# Fitting a minibinder to a YbjN domain

How can a helix cover an oily patch of protein while also satisfying the charges around it? That is the problem posed by this site on a YbjN domain-containing protein from Flavobacteriaceae, where aromatic and aliphatic side chains, mostly on strands, lie among acidic and basic ones.

Target sequence: MNNKEIAAELSKLNNIRIVDDNPGYWVILLENFQLHIITDEKANRMRIICPIKDTSDLKKNQLKEAMQAHFHKALDTKYAIYDERIWSVYTHYLKELTAEMFLDAISQVFHGANNFGDSYSSSNLFFSAGDT

Starting binder, a 92-residue minibinder: SRREELERRLRELLAEVDRTFAEYQRADAAYEAAEARVERSGGGSDEELQELARLREEKNAKAYAFFLAFFAYLDGQEELEAEEERERRRRQ

Folding the sequences together gives this model.
């Protein structure tokens, strides 16, 4: 995909609100979560990042549980800490990205953020692994 | 060496991150001040709303420049780590 195609796909979605619109940088609202979509055409990179909460608000063992979820629940996303906050993150090559993959990436980042503290899943499917 | 080249590149990228973040902070502060002024005046004049829209666009453009610089820096760190790992394997 390119920036023009990403903008076109976002404009088709009726379950989001486009909060900020700039070629290469979008902010969308999906339910209570703000997703930042950043592209770099020169580096051939697309990122979707979503802030979840401040690390000071984390309960005991939530970081361990998030790390365990990376084995089998996060799918193509990850949890990351940056600037004293936990994020749900997706990264992929931009040119090789398809519209289907892009829409799925939005869904995965959202579900990862929404399920933090519960299933830690980026999908509706659960896989039992990493009980330690 | 390639390691020294990557380290030099990382210093340049970090300087760009610092510069773009400072520019973003100024643009965001200008936008927030204008937004607060419009709210205090009950919605603003057409001129005030046009200025607010211009400041929002500038803020977003600066945010984009910052994110580009930031992720370029993180990508450079990853390349340096990969080069360090290759060097370690060569010594085995």
């Amino acid at each position: 995909m390119n920036n023009k195609e990403i903008a076109a796909e976002l404009s088709k979605l009726n379950n989001i609100r486009i909060v900020d619109d700039n070629p290469g940088y979008w902010v969308i609202l999906l339910e209570n979560f703000q997703l930042h979509i950043i592209t770099d055409e020169k580096a051939n990179r697309m990122r979707i990042i979503c802030p979840i909460k401040d690390t000071s608000d984390l309960k005991k063992n939530q970081l361990k549980e998030a790390m365990q979820a990376h084995f089998h629940k996060a799918l193509d996303t990850k949890y990351a800490i940056y600037d004293e906050r936990i994020w749900s993150v997706y990264t992929h090559y931009l040119k090789e990205l398809t519209a289907e993959m892009f829409l799925d990436a939005i869904s995965q980042v959202f579900h990862g953020a929404n399920n933090f503290g519960d299933s830690y899943s980026s999908s509706n499917l659960f896989f039992s692994a990493g009980d330690t | 060496s390639r390691r020294e080249e990557l380290e030099r590149r990382l210093r340049e990228l970090l300087a760009e991150v610092d510069r773009t973040f400072a520019e973003y902070q100024r643009a965001d502060a200008a936008y927030e001040a204008a937004e607060a002024r419009v709210e205090r005046s009950g919605g603003g004049s057409d001129e005030e709303l046009q200025e607010l829209a211009r400041l929002r666009e500038e803020k977003n453009a600066k945010a984009y420049a910052f994110f580009l610089a930031f992720f370029a820096y993180l990508d450079g760190q990853e390349e340096l780590e990969a080069e360090e790992e290759r060097e370690r394997r060569r010594r085995q």

All structures and binding effects here are computed and would need experiments to confirm them. The starting binder is the first running best.

## Phenylalanine 70 to leucine

Phe70, on binder helix 2, packs against target Tyr82. With leucine there, how does predicted binding compare with the running best?

Result: It is comparable, and the edit is not kept. Leu70 still meets the tyrosine, suggesting that a sizeable aliphatic group can replace the ring.

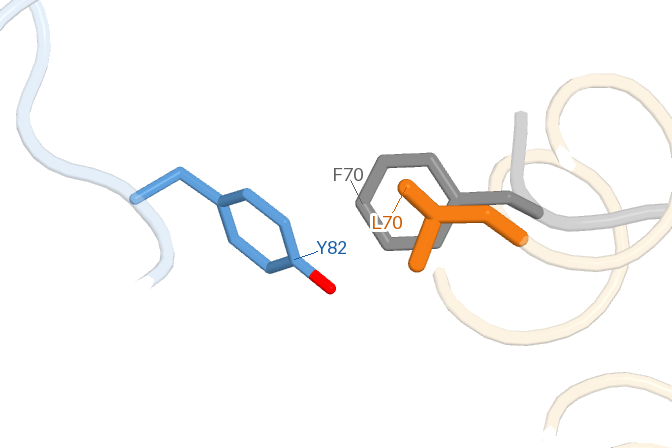
Phenylalanine 70 to leucine beside target Tyr82, with the old side chain gray, the new one orange and the target blue. Dashes in these pictures mark polar contacts in a single prediction; the discussion ignores those that don't recur across predictions.

## Arginine 56 to glutamine, alanine 63 to leucine, phenylalanine 71 to asparagine

On helix 2, Arg56 bonds to target Asp20 and the Val19 backbone, Ala63 touches target Tyr25, and Phe71 lies against target Ile38 and Arg47. With these three edits, would predicted binding stay the same?

Result: No, it falls, and the mutant is dropped. No reliable pose emerges. Lost charge, crowding or lost hydrophobic surface could each be responsible.

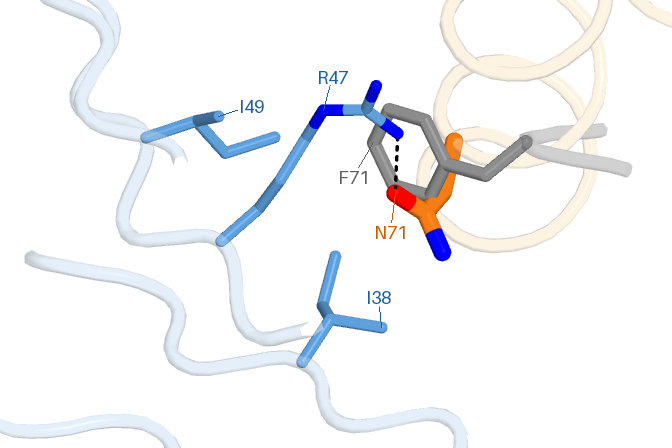
Phenylalanine 71 to asparagine, with target Ile38, Arg47 and Ile49.

## Valine 17 to threonine

Val17, on helix 1, has no steady target contact. A colleague expects threonine to weaken binding. Does the prediction agree?

Result: No, binding improves, and this becomes the running best. Thr17 adds a hydroxyl but no steady contact, so the contacts leave the gain unexplained.

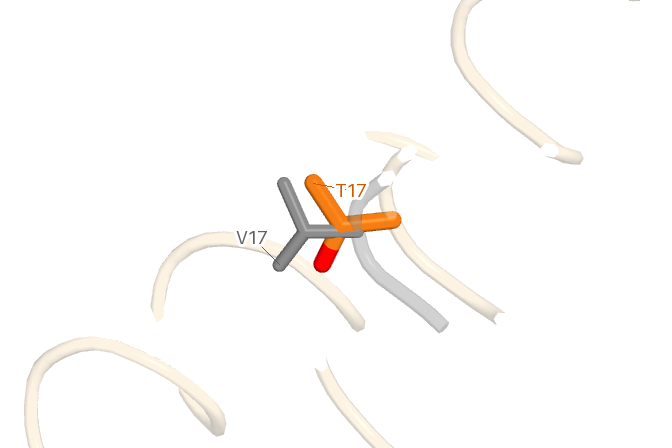
Valine 17 to threonine, with no target residue close enough to draw.

## Aspartate 46 to proline

Asp46 begins helix 2, away from the target. How does the proline mutant compare in predicted binding?

Result: It is similar, and is not kept. Pro46 also makes no contact, and a helix's first turn generally accommodates proline.

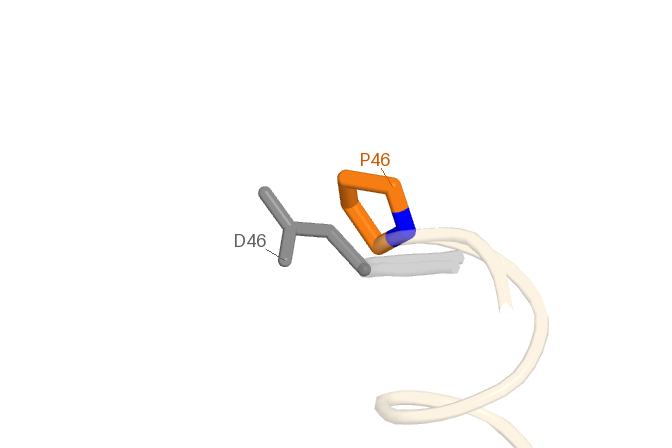
Aspartate 46 to proline, with the old binder laid onto the new pose and no target residue nearby.

## Asparagine 60 to serine

Binder Asn60 hydrogen-bonds to target Asp20 and packs against it and Tyr25. If serine were the only difference, would modelled binding hold steady?

Result: Yes, and the running best stands. Ser60 keeps the hydrogen bond, which may be enough, although the packing and binder Lys59's salt bridge to Asp20 disappear.

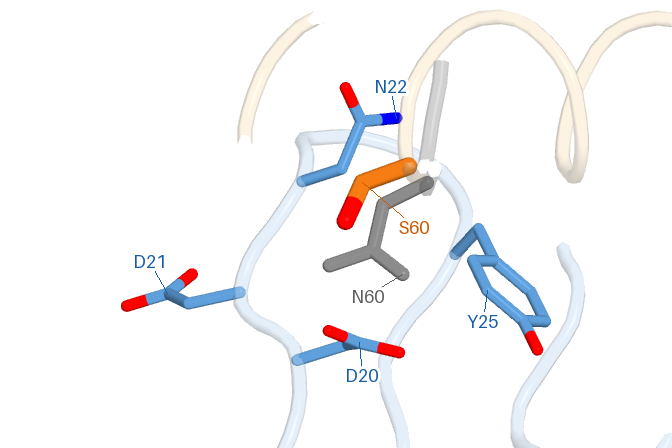
Asparagine 60 to serine, with target Asp20, Asp21, Asn22 and Tyr25.

## Tyrosine 31 to phenylalanine, serine 41 to asparagine, glutamate 48 to glutamine

Tyr31 and Ser41 on helix 1 and Glu48 on helix 2 all lack steady target contacts. Is a colleague right to expect poorer binding from this mutant?

Result: No, predicted binding is comparable, and the edits are set aside. The replacements stay off the interface, and binder Asn60 loses its hydrogen bond to target Asp20 at no evident cost.

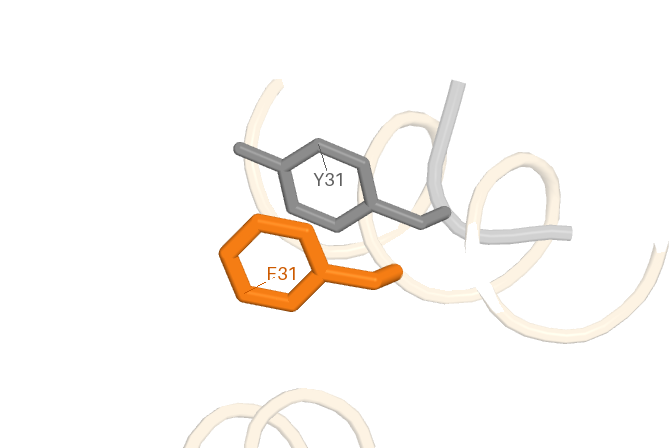
Tyrosine 31 to phenylalanine, with no target residue in range.

## Tyrosine 64 to lysine, phenylalanine 67 to leucine, aspartate 75 to proline

Along helix 2, Tyr64 covers target Gly24, Tyr25 and Ile38 and hydrogen-bonds to the Thr39 backbone. Phe67 contacts target Tyr25, Ile38 and Ile49, and Asp75 pairs with target Arg47. How does predicted binding compare after all three edits?

Result: It is about the same, so none is kept. Lys64 reaches only Ile38, Leu67 retains all three partners, and Pro75 loses the salt bridge. Binder Thr17 and Asp18 now engage target Tyr82, perhaps offsetting the losses.

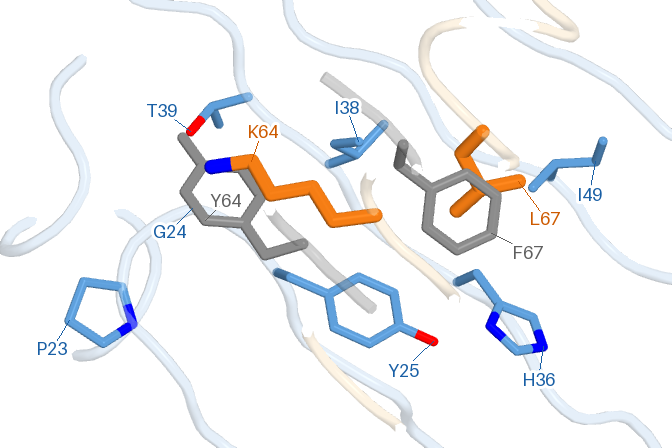
Tyrosine 64 to lysine and phenylalanine 67 to leucine, with target residues including Tyr25, Ile38 and Ile49.

## Tyrosine 64 to lysine

Suppose lysine alone replaces the binder ring lying on target Gly24, Tyr25 and Ile38. Would predicted binding remain the same?

Result: No, it drops sharply, and the edit is rejected. The model cannot place the binder with confidence. A flexible, charged chain probably covers this patch poorly, a weakness the preceding mutant's other edits apparently masked.

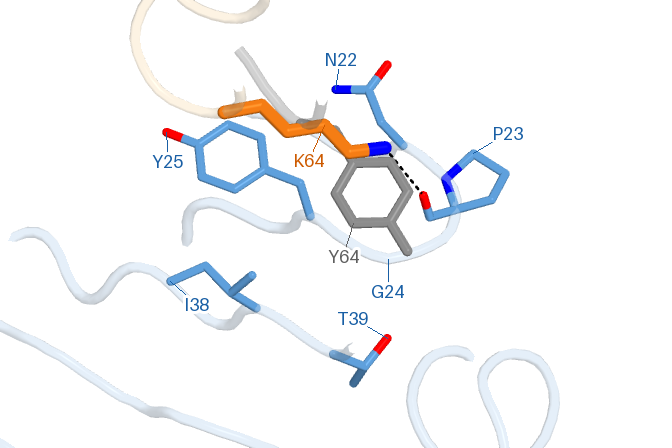
Tyrosine 64 to lysine, with target residues including Gly24, Tyr25, Ile38 and Thr39.

## Asparagine 60 to glutamine

Binder Asn60 sits against target Asp20 and Tyr25. A colleague thinks the longer amide will bind less well. Is that the prediction?

Result: No, binding is comparable, and asparagine stays. The pose shifts, Gln60 hydrogen-bonds to target Asp20 and Asn22, and binder Phe71 gains contact with target Ile38. This position seems to accept hydrogen-bond donors of several lengths.

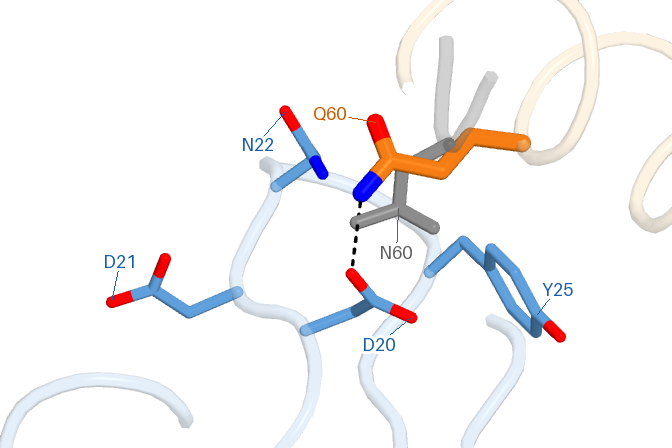
Asparagine 60 to glutamine, with target Asp20, Asp21, Asn22 and Tyr25.

## Lysine 59 to tyrosine, alanine 63 to phenylalanine, tyrosine 64 to isoleucine

Binder Lys59 pairs with target Asp20, while Ala63 and Tyr64 both rest on target Tyr25. How does this mutant compare with the running best?

Result: Predicted binding is far worse, with no dependable pose, and the mutant is discarded. Losing a charge, enlarging position 63 and removing the ring at 64 are all plausible causes.

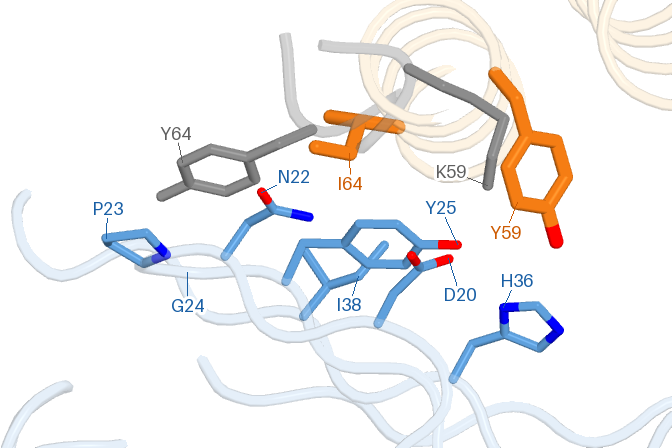
Tyrosine 64 to isoleucine and lysine 59 to tyrosine, with target residues including Asp20, Tyr25 and Ile38.

## Tyrosine 64 to phenylalanine

Binder Tyr64 combines ring packing with a hydrogen bond to the target's Thr39 backbone. Without its hydroxyl, would computed binding be unchanged?

Result: No, it rises greatly, giving a new running best. Phe64 keeps target Tyr25 and Ile38 but loses Gly24 and the hydrogen bond. The pose shifts: binder Thr17, Asp18 and Phe21 engage target Tyr82, while binder Asn60 and Leu68 stop packing on target Asp20 and Asp40, respectively. Recruiting helix 1 may explain the gain.

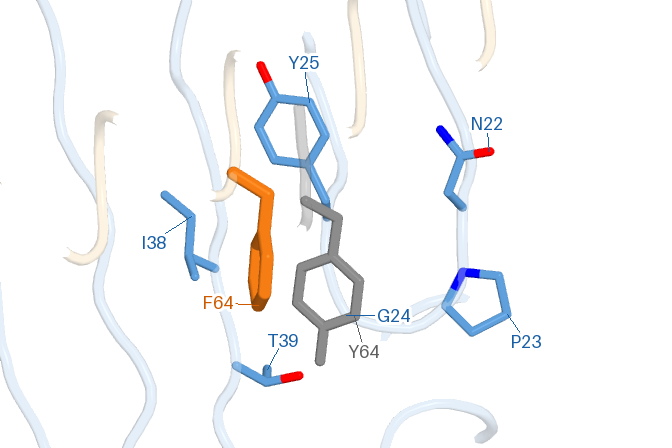
Tyrosine 64 to phenylalanine, with target residues including Gly24, Tyr25, Ile38 and Thr39.

## Serine 41 to aspartate

Binder Ser41 ends helix 1, clear of the target. Is a colleague justified in expecting aspartate to weaken binding?

Result: No, the prediction is similar, and serine stays. Asp41 makes no steady contact, so its charge probably matters little.

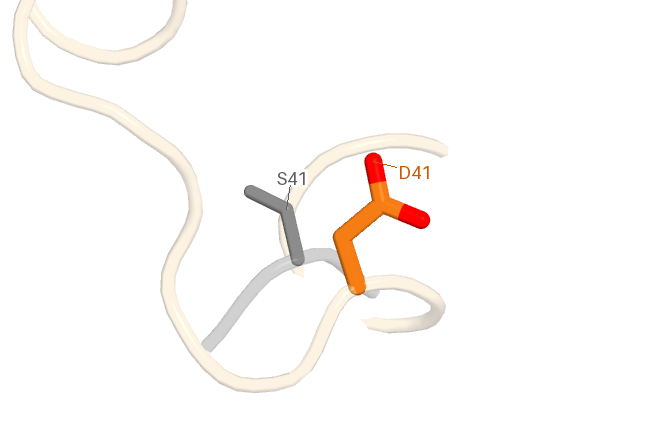
Serine 41 to aspartate, with no target residue near enough to show.

## Leucine 68 to glutamine

Leu68, on helix 2, now lacks a steady target contact. How does predicted binding compare with glutamine there?

Result: It is comparable, and the edit is not adopted. Gln68 only grazes target Ile38 and Asp40, probably too lightly to help.

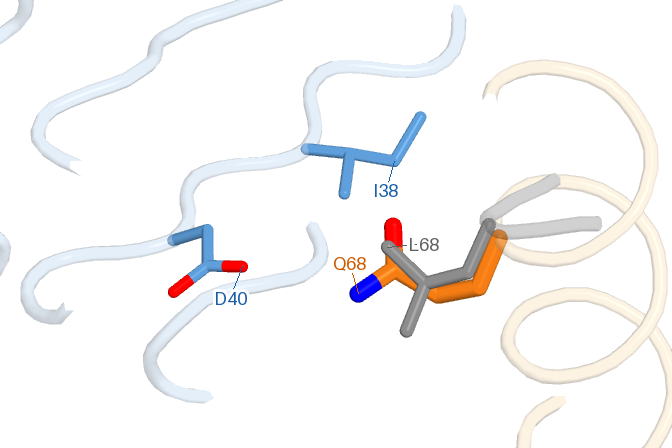
Leucine 68 to glutamine, with target Ile38 and Asp40.

## Phenylalanine 21 to asparagine, phenylalanine 64 to tyrosine, leucine 68 to glutamine

Binder Phe21 packs on target Tyr82 and Asp83, Phe64 lies on target Tyr25 and Ile38, and Leu68 has no steady partner. With these edits together, would predicted binding remain the same?

Result: No, it increases, and all three are carried forward. Asn21 keeps Tyr82 and hydrogen-bonds to Asp83, Tyr64 regains target Gly24 and the Thr39 backbone bond, and Gln68 hydrogen-bonds to target Asp40. Amides suit acidic neighbours, but no single edit can take the credit. Glutamine 68 alone changes little, so any benefit from it likely depends on the others.

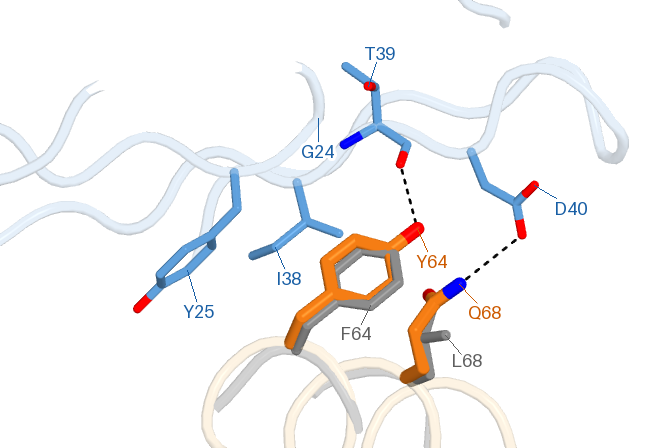
Phenylalanine 64 to tyrosine and leucine 68 to glutamine, with target Gly24, Tyr25, Ile38, Thr39 and Asp40.

## Phenylalanine 70 to alanine

Binder Phe70 now contacts target Ile49, Tyr82 and Trp87. A colleague expects alanine to bind more poorly. Does the prediction bear this out?

Result: Yes, by a wide margin, and phenylalanine stays. The mutant's pose is uncertain. Since leucine is tolerated in the starting binder, the likely need is hydrophobic bulk, which a methyl group cannot supply.

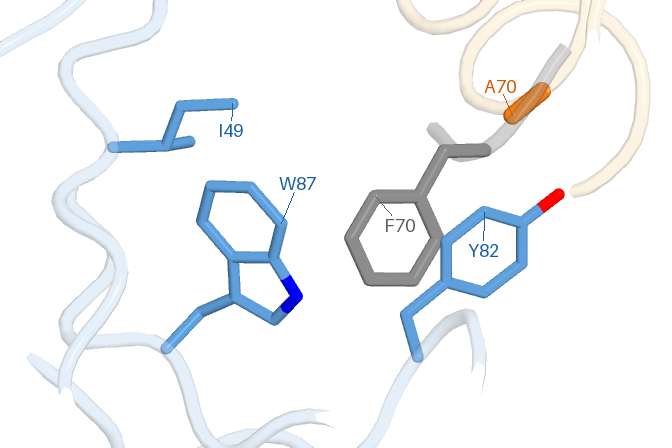
Phenylalanine 70 to alanine, with target Ile49, Tyr82 and Trp87.

## Tyrosine 31 to phenylalanine, glutamine 68 to leucine, glutamate 84 to isoleucine

Binder Gln68 hydrogen-bonds to target Asp40, while Tyr31 and helix 2's Glu84 have no steady target contacts. How does this mutant compare with the running best?

Result: Predicted binding is much worse, and the edits are dropped. Leu68 merely packs on Asp40, Phe31 and Ile84 stay off the interface, and binder Leu14, Thr17 and Asp18 lose target Tyr82. The lost hydrogen bond and helix 1 contacts may both matter, but the edits cannot be separated.

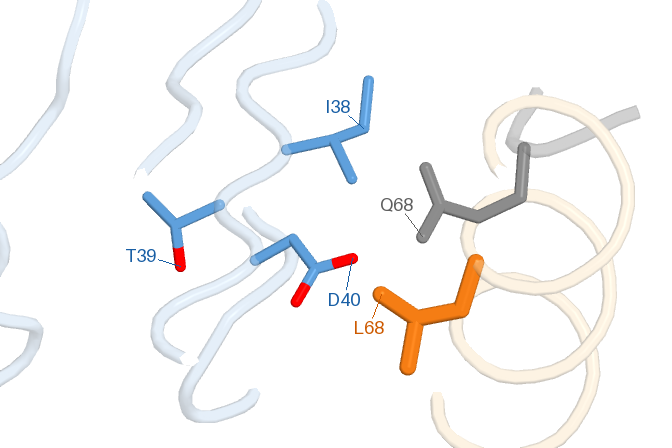
Glutamine 68 to leucine, with target Ile38, Thr39 and Asp40.

## What this target wants

The best design carries valine 17 to threonine, phenylalanine 21 to asparagine and leucine 68 to glutamine, with tyrosine restored at 64. It has a confidently modelled interface and is predicted to bind far better than the start.

Final binder: SRREELERRLRELLAETDRTNAEYQRADAAYEAAEARVERSGGGSDEELQELARLREEKNAKAYAFFQAFFAYLDGQEELEAEEERERRRRQ

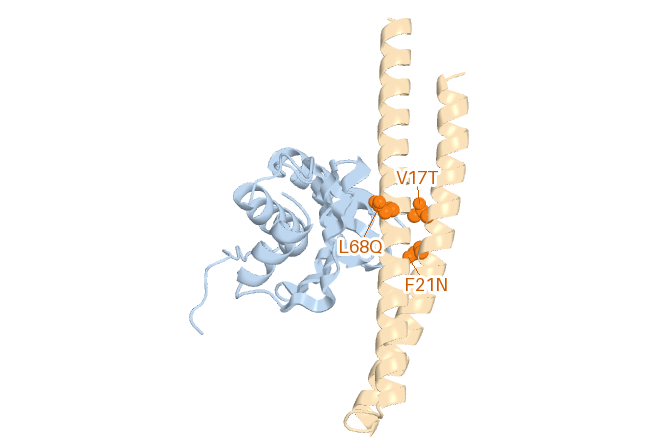
The final complex, target pale blue and binder pale orange, with side chains that differ from the start as orange spheres.

The predictions favor a hydrophobic face on helix 2, with binder positions 64, 67, 70 and 71 covering target Tyr25, Ile38, Ile49, Tyr82 and Trp87. Position 64 prefers an aromatic ring, and 70 needs bulk. They also favor designs in which helix 1 meets target Tyr82, here through Leu14, Thr17, Asp18 and Asn21.

At the rim, the best design matches the target's acids with donors and positive charges: binder Arg56, Lys59 and Asn60 meet Asp20, Gln68 meets Asp40, and Asn21 meets Asp83. Binder Asp75 pairs with target Arg45 and Arg47, and binder Glu78 with target Lys78, though not every rim bond appears essential.

The predictions argue against lysine alone at 64 and alanine at 70. Less firmly, because only combined edits test them, they discourage enlarging Ala63 or returning leucine to 68 in the final design.